# Nanobody recognition of a DUF4019 domain-containing protein from Parasphingorhabdus

Target sequence: MTEGAEMAETAVERLHMDYNAERFDKIYDAATKEYKAATTREMNNRLFKTIRKRLGKVVDAKRTGWNVNATTNGTFVSLVYETEFEKGKGQESYQMKVYDGSAKMNGFNVNSPELMVELEE

Starting nanobody, numbered sequentially rather than by an antibody scheme: QVQLQESGGGLVQPGGSLRLSCAASGSVSDDAIRGWYRQAPGKQREPVAISFTESMTNYAEPVKGRFTISRDNAQNKVYLQMNSLKPEDTAVYYCWLAPGDGTPRSWGQGTQVTVSS

The two are predicted to dock like this:
Amino acid sequence: MTEGAEMAETAVERLHMDYNAERFDKIYDAATKEYKAATTREMNNRLFKTIRKRLGKVVDAKRTGWNVNATTNGTFVSLVYETEFEKGKGQESYQMKVYDGSAKMNGFNVNSPELMVELEE
Amino acid sequence: QVQLQESGGGLVQPGGSLRLSCAASGSVSDDAIRGWYRQAPGKQREPVAISFTESMTNYAEPVKGRFTISRDNAQNKVYLQMNSLKPEDTAVYYCWLAPGDGTPRSWGQGTQVTVSS
Repeated sequence: MTEGAEMAETAVERLHMDYNAERFDKIYDAATKEYKAATTREMNNRLFKTIRKRLGKVVDAKRTGWNVNATTNGTFVSLVYETEFEKGKGQESYQMKVYDGSAKMNGFNVNSPELMVELEE
Repeated sequence: QVQLQESGGGLVQPGGSLRLSCAASGSVSDDAIRGWYRQAPGKQREPVAISFTESMTNYAEPVKGRFTISRDNAQNKVYLQMNSLKPEDTAVYYCWLAPGDGTPRSWGQGTQVTVSS
């Protein structure tokens, strides 16, 4: 696994720590400019609050795939996890943008049966 | 409050396809959660597909791999592409939207989908 992919994995571990502690502003602040242009702080926080309510804390996360894609807009690492949460299991995917010495979250997705519960008003 | 109107329902043979559309009137935030629910005769209304963000979608197990939710934020529309339809998919399909800014969620009036030979 490349150094860029290892940095991306480390960034996901930090994101999971912030998620568990409900520090959603830190997740937003650490993301790429591109993520922030496409997602407001309020949208980011609503998304993570919803996931946190439905699934609870991350208990364990196992990376099951990774890929590096170099583009004219930068180098990106895609990571896929099988993640155990307190209330159920999910598959997470992250797109991370690699910088000199770091990686930042550029995109995020979670799939889980627990997210298919009717949302309260 | 946003008003929702579904279209595209109808009668189709097993194995066929339908594309449902839902038009929203009024101002709708891009971060509003959107989805499709269905209710079969004698059953409780159940979620089918939920679009949490433009890129984050989830599906009920019976439709996974066959149905695709998508959205067009510029036109305030959400779609449900239904492929490989089965008689078990027969239901009234409802569009649903949760704005998240304190505004109550909205339901469409529903569109009938019937899968029968």

All structures and binding outcomes described here were computational predictions, and none was measured.

## 1. I33L, F52L and T57N

The first candidate combined I33L in CDR1 with F52L and T57N in CDR2. Binder I33 had rested against target R46 and F52 against target T50 and L115, while T57 grazed target N109 and N111.

Together, the substitutions were expected to reduce affinity sharply, and the starting design remained the incumbent. No reliable binding arrangement emerged, and the loss could not be assigned to any one change.

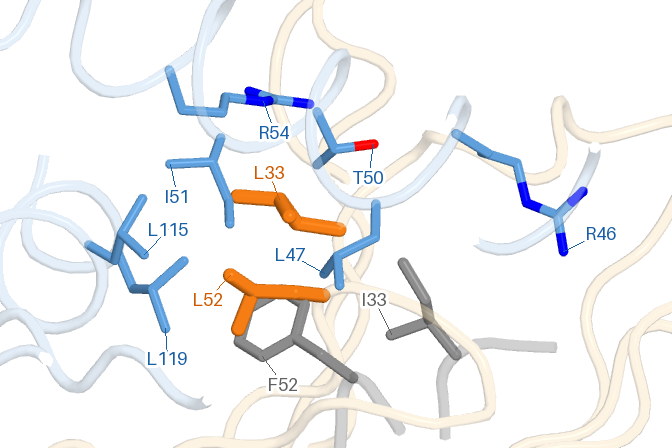
F52L and I33L near target R46, T50 and L115, with old side chains in gray, new ones in orange and target residues in blue. Dashes in these pictures mark polar contacts in a single prediction; the text counts only contacts that most of the models share.

## 2. G102S

G102S added a small polar side chain at a CDR3 position with no persistent target contact.

Expected affinity was essentially unchanged, so the incumbent stayed. The serine also found no steady partner, although binder D31 and D101 gained salt bridges to target R46 and K49, respectively.

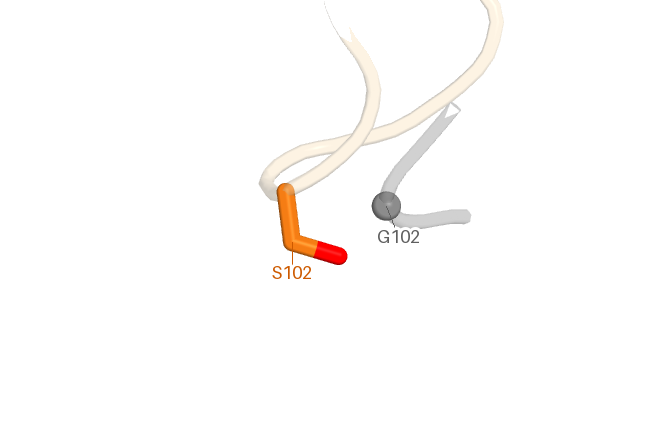
G102S, with the old binder overlaid on the new pose and no target residue close enough to draw.

## 3. T53S, G100D and G102S

This candidate paired T53S in CDR2 with G100D and G102S in CDR3. Binder T53 had leaned on target L47, G100 had brushed target R46, and G102 had no regular partner.

It was expected to be a stronger binder and became the incumbent. S53 kept the L47 contact, D100 still only brushed R46, and S102 hydrogen-bonded to target K53. Binder D31 traded a backbone hydrogen bond for a salt bridge with R46, and D101 settled against target T50. G102S had made little difference alone, so the gain probably required at least one of the other substitutions.

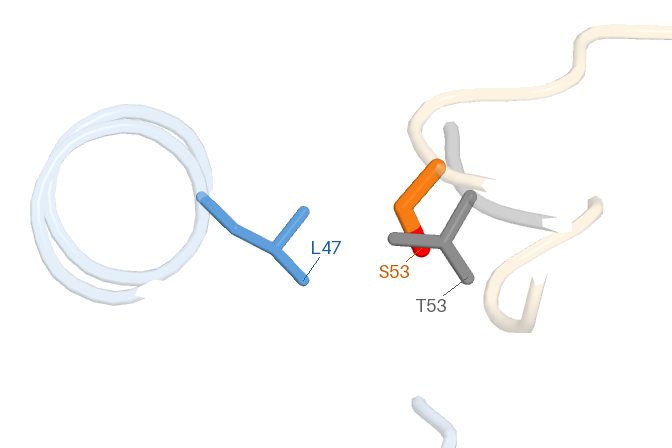
T53S beside target L47.

## 4. S53Q

S53Q lengthened the CDR2 side chain lying against target L47.

The incumbent was kept, as the candidate was expected to bind about equally well. Glutamine retained L47 and reached target M43, packing against it and hydrogen-bonding to its backbone. Binder M56, however, lost target V110 and L115, which may have offset the gain.

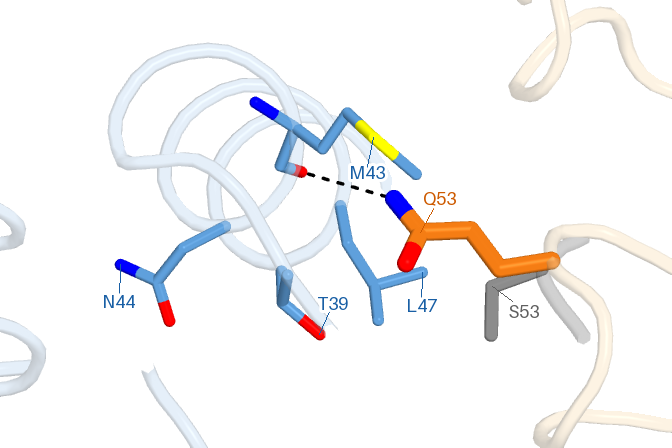
S53Q among target T39, M43, N44 and L47.

## 5. M56F, N58V and D101P

M56F and N58V in CDR2 accompanied D101P in CDR3. Binder M56 had nestled among target L47, I51, V110 and L115. N58 had hydrogen-bonded to the backbone of target V110 and S112 while touching N111, L115 and M116. D101 had contacted target T50 and formed salt bridges with K53 and R54.

A far weaker binder was expected, and the candidate was dropped. It had no dependable pose. Three well-connected side chains had changed at once, leaving their separate roles unresolved.

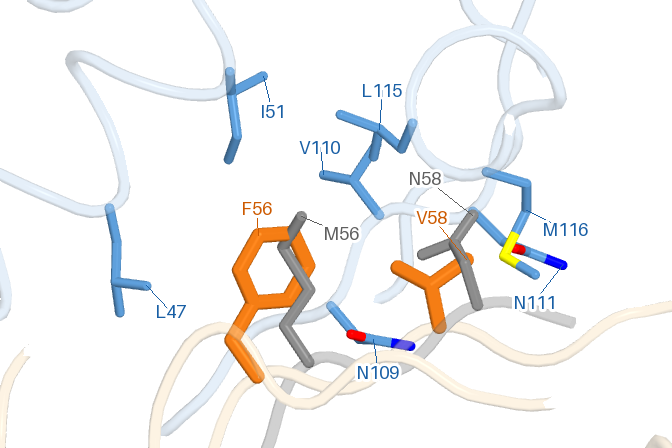
M56F and N58V near target L47, I51, V110, N111, L115 and M116.

## 6. N58G

N58G removed the CDR2 amide that bonded to the backbone of target V110 and S112.

This substitution was expected to reduce affinity greatly and was not kept. Glycine made only glancing contacts. Binder S55 gained a backbone hydrogen bond to target V110, but M56 lost target L47. The asparagine's hydrogen bonds and packing had probably held the loop in place.

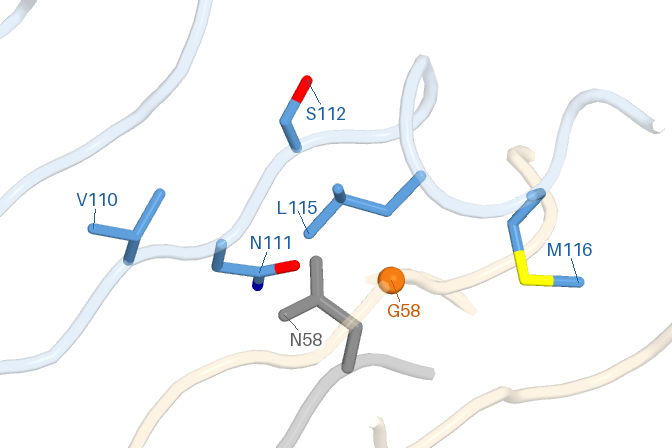
N58G beside target V110, N111, S112, L115 and M116.

## 7. D101H

D101H replaced the CDR3 carboxylate that paired with target K53 and R54 and lay against T50.

The candidate was expected to be a weaker binder than the incumbent, which stayed. Histidine merely skimmed target R46. Lacking a negative charge, it was presumably a poor partner for the two basic residues on the target helix.

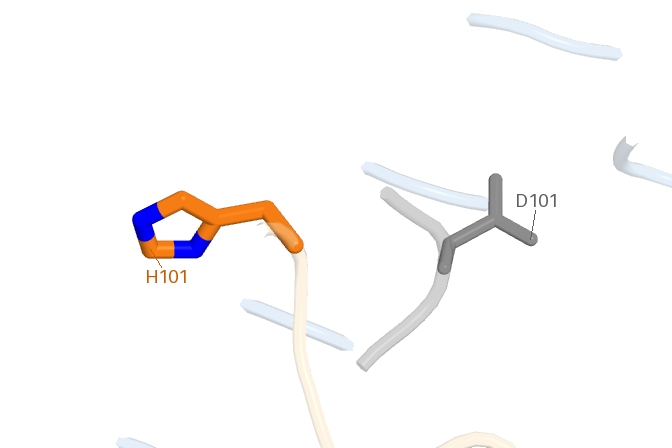
D101H, with the old binder overlaid on the new pose and no target residue within drawing range.

## 8. D30S, S55D and N58G

D30S in CDR1 joined S55D and N58G in CDR2. Binder D30 had touched target M43, S55 had grazed target F108 and N109, and N58 had bonded to the target backbone at V110 and S112.

Expected affinity fell steeply, and the candidate was set aside with no credible pose. N58G alone had already caused a large predicted loss, so little could be learned about its companions.

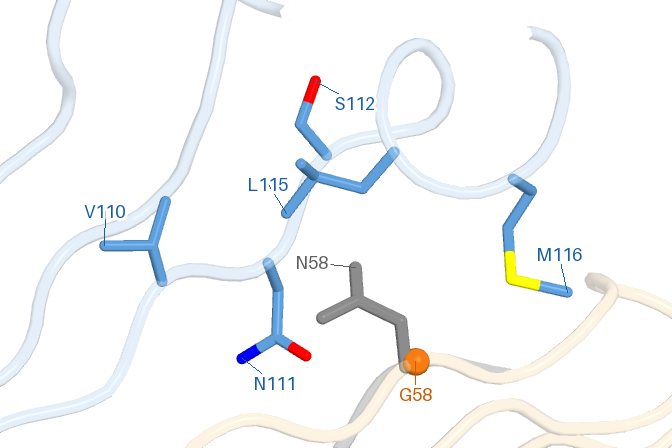
N58G overlaid on the incumbent's pose, near target V110, N111, S112, L115 and M116.

## 9. R34M

R34M exchanged a charged CDR1 side chain for a hydrophobic one. The arginine had no lasting target contact.

The substitution was expected to enhance affinity and was carried into a new incumbent. Methionine made no steady contact either, but CDR2 shifted its interactions. Binder S53 reached target M43, Y59 gained a backbone hydrogen bond to target N111, and M56 exchanged target V110 and L115 for F108. The benefit was probably indirect, perhaps through packing within the nanobody.

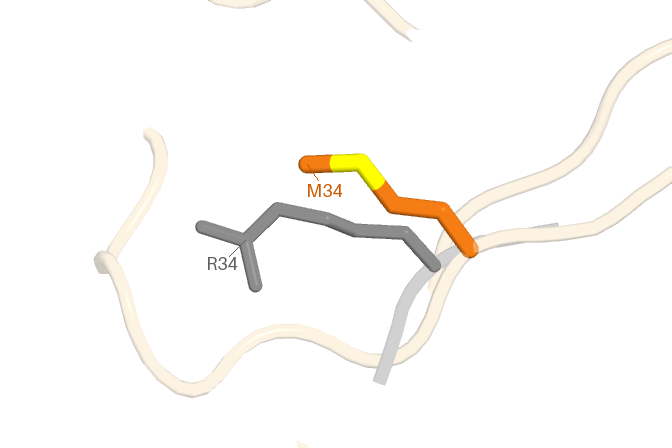
R34M, with no target residue near enough to show.

## 10. D101N

D101N swapped an acid for its neutral amide at the CDR3 position that touched target T50 and bridged to K53 and R54.

A much weaker binder was expected, leaving the incumbent in place. Asparagine lost both salt bridges and only brushed target R46. Because the two side chains were so similar in shape, the result pointed to charge as the important property.

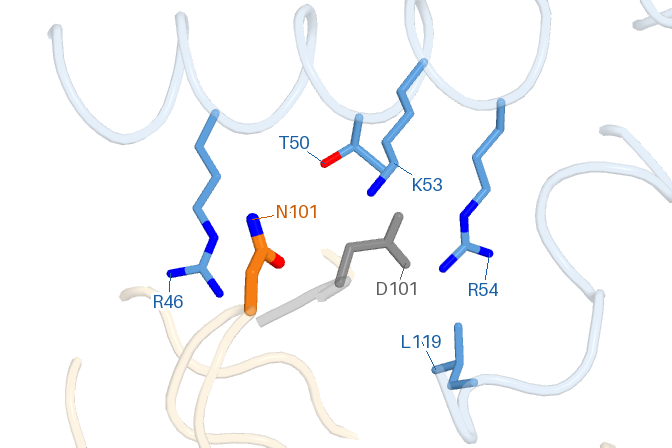
D101N near target R46, T50, K53, R54 and L119.

## 11. R105K

R105K preserved a positive charge in CDR3. Binder R105 had rested on target E118 and made a backbone hydrogen bond with it, while lying near the like-charged target R54.

The change was expected to reduce affinity and was discarded. Lysine instead contacted target L119 and bonded to its backbone, while binder M56 lost target F108. Arginine's broader end group may have fitted this target loop better, outweighing any repulsion from R54.

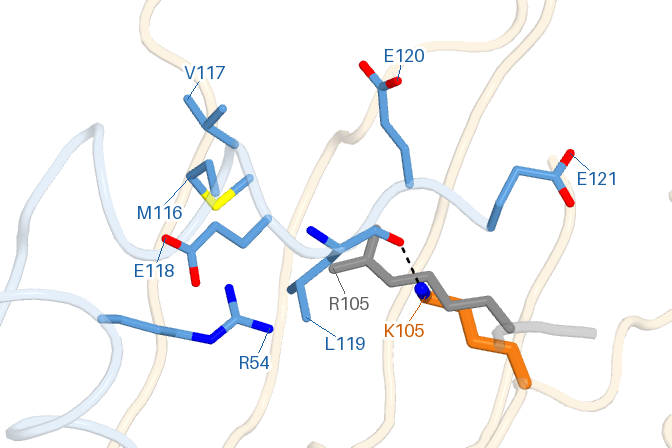
R105K near target R54 and the stretch from M116 to E121.

## 12. N58F

N58F put an aromatic ring in place of the CDR2 amide bonded to target V110 and S112.

The incumbent stood, since this candidate was expected to be a far weaker binder. Of the asparagine's partners, phenylalanine kept only target L115, and binder F52 lost that residue while gaining target R46 and R54. Hydrophobic bulk apparently could not replace the hydrogen bonds.

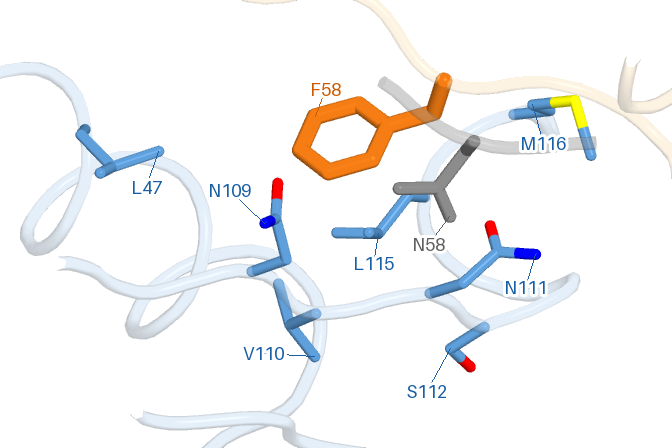
N58F beside target V110, N111, S112, L115 and M116.

## 13. D101I

D101I placed a branched hydrocarbon where the binder's aspartate had met target T50, K53 and R54.

It was expected to reduce affinity severely and was not adopted. Isoleucine made only marginal contacts with target T50, R54, L119 and E120. All three single replacements had removed the negative charge, the likely common cause, although the contacts did not explain histidine's milder penalty.

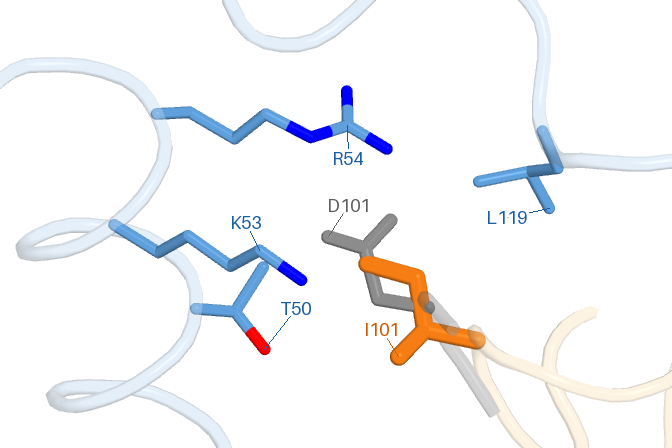
D101I near target T50, K53, R54 and L119.

## 14. N58R

N58R introduced a long, charged side chain at the CDR2 position that hydrogen-bonded to target V110 and S112.

Affinity was expected to drop greatly, so the incumbent was retained. No trustworthy pose was found. Arginine could donate hydrogen bonds, but probably lacked the compact geometry needed here.

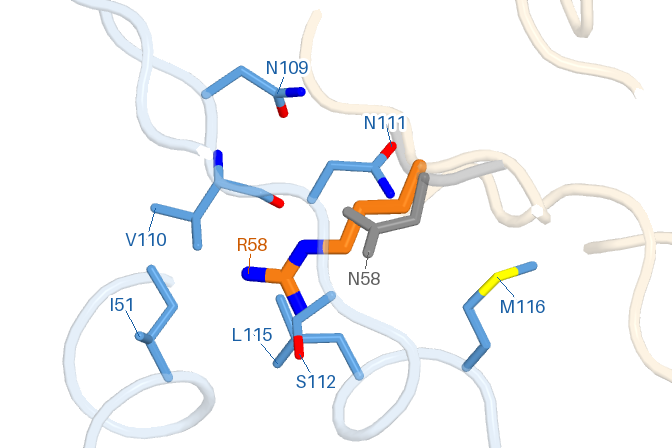
N58R overlaid on the incumbent's pose, near target V110, N111, S112, L115 and M116.

## 15. T57M

T57M altered a CDR2 residue that had a backbone hydrogen bond with target N109.

The candidate was expected to be a weaker binder and went no further. Methionine lost that bond and only grazed target N109 and N111. Threonine's branched side chain may have favored the extended backbone shape suited to meeting the target strand.

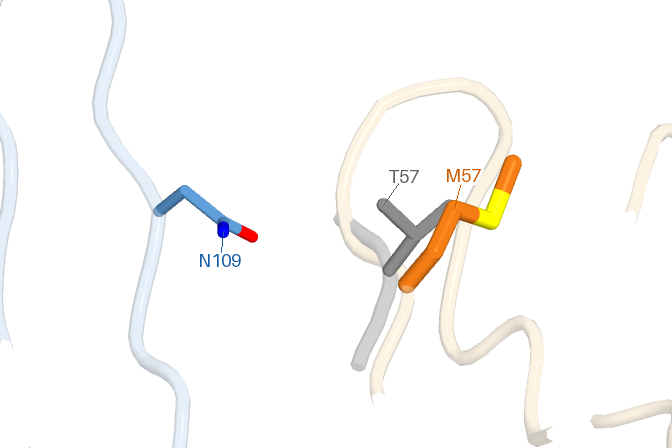
T57M beside target N109.

## 16. F52E

F52E substituted an acid for the CDR2 ring resting on target T50 and L115.

A large reduction in affinity was expected, and the incumbent remained. The complex could not be modelled with confidence. Glutamate probably sacrificed aromatic packing while bringing a charge against a largely nonpolar patch.

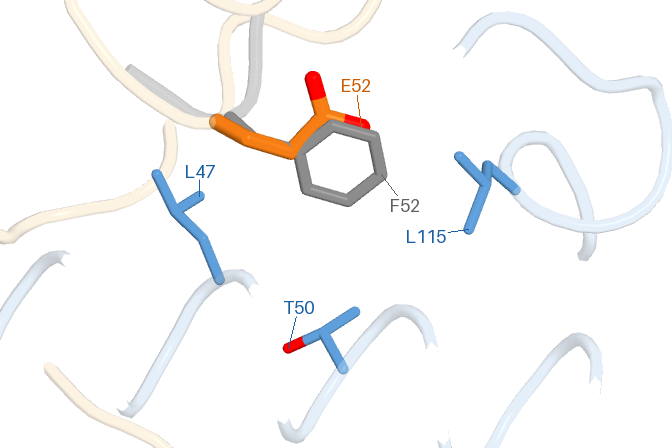
F52E near target L47, T50 and L115.

## 17. D31E

D31E lengthened an acidic CDR1 side chain by one methylene. The aspartate had touched target M43 and R46 and formed a salt bridge with the latter.

The substitution was expected to enhance affinity and was kept. Glutamate preserved the M43 contact and the salt bridge, and a backbone hydrogen bond to R46 appeared. The extra reach may have let both polar interactions form together.

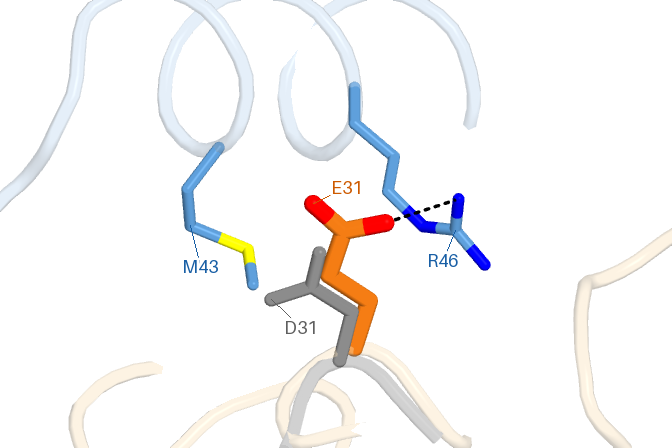
D31E beside target M43 and R46.

## What the predictions favored

The best design carried D31E, R34M, T53S, G100D and G102S. It was expected to be a far stronger binder than the starting nanobody, and its interface was modelled with confidence.

Its sequence was: QVQLQESGGGLVQPGGSLRLSCAASGSVSDEAIMGWYRQAPGKQREPVAISFSESMTNYAEPVKGRFTISRDNAQNKVYLQMNSLKPEDTAVYYCWLAPDDSTPRSWGQGTQVTVSS

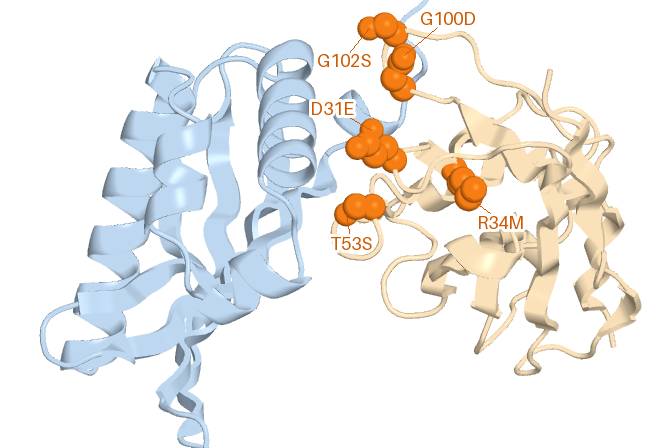
The whole final complex, with the target in pale blue, the binder in pale orange and side chains that differ from the start as orange spheres.

The predictions favored two acidic anchors on the binder: glutamate at 31 facing target R46, and aspartate at 101 facing target K53 and R54. They also favored asparagine at binder 58, whose compact amide bonded to the backbone of target V110 and S112. Binder F52 provided nonpolar packing against target T50 and L115, and M56 against target L47, I51 and F108, though position 56 was never varied alone.

Elsewhere on the binder, methionine was preferred to arginine at 34, threonine to methionine at 57, and arginine to lysine at 105, while 53 accepted serine or glutamine. The clearest changes to avoid, by these predictions, were removing the charge at 101, placing an acid at 52, and deleting or enlarging the side chain at 58.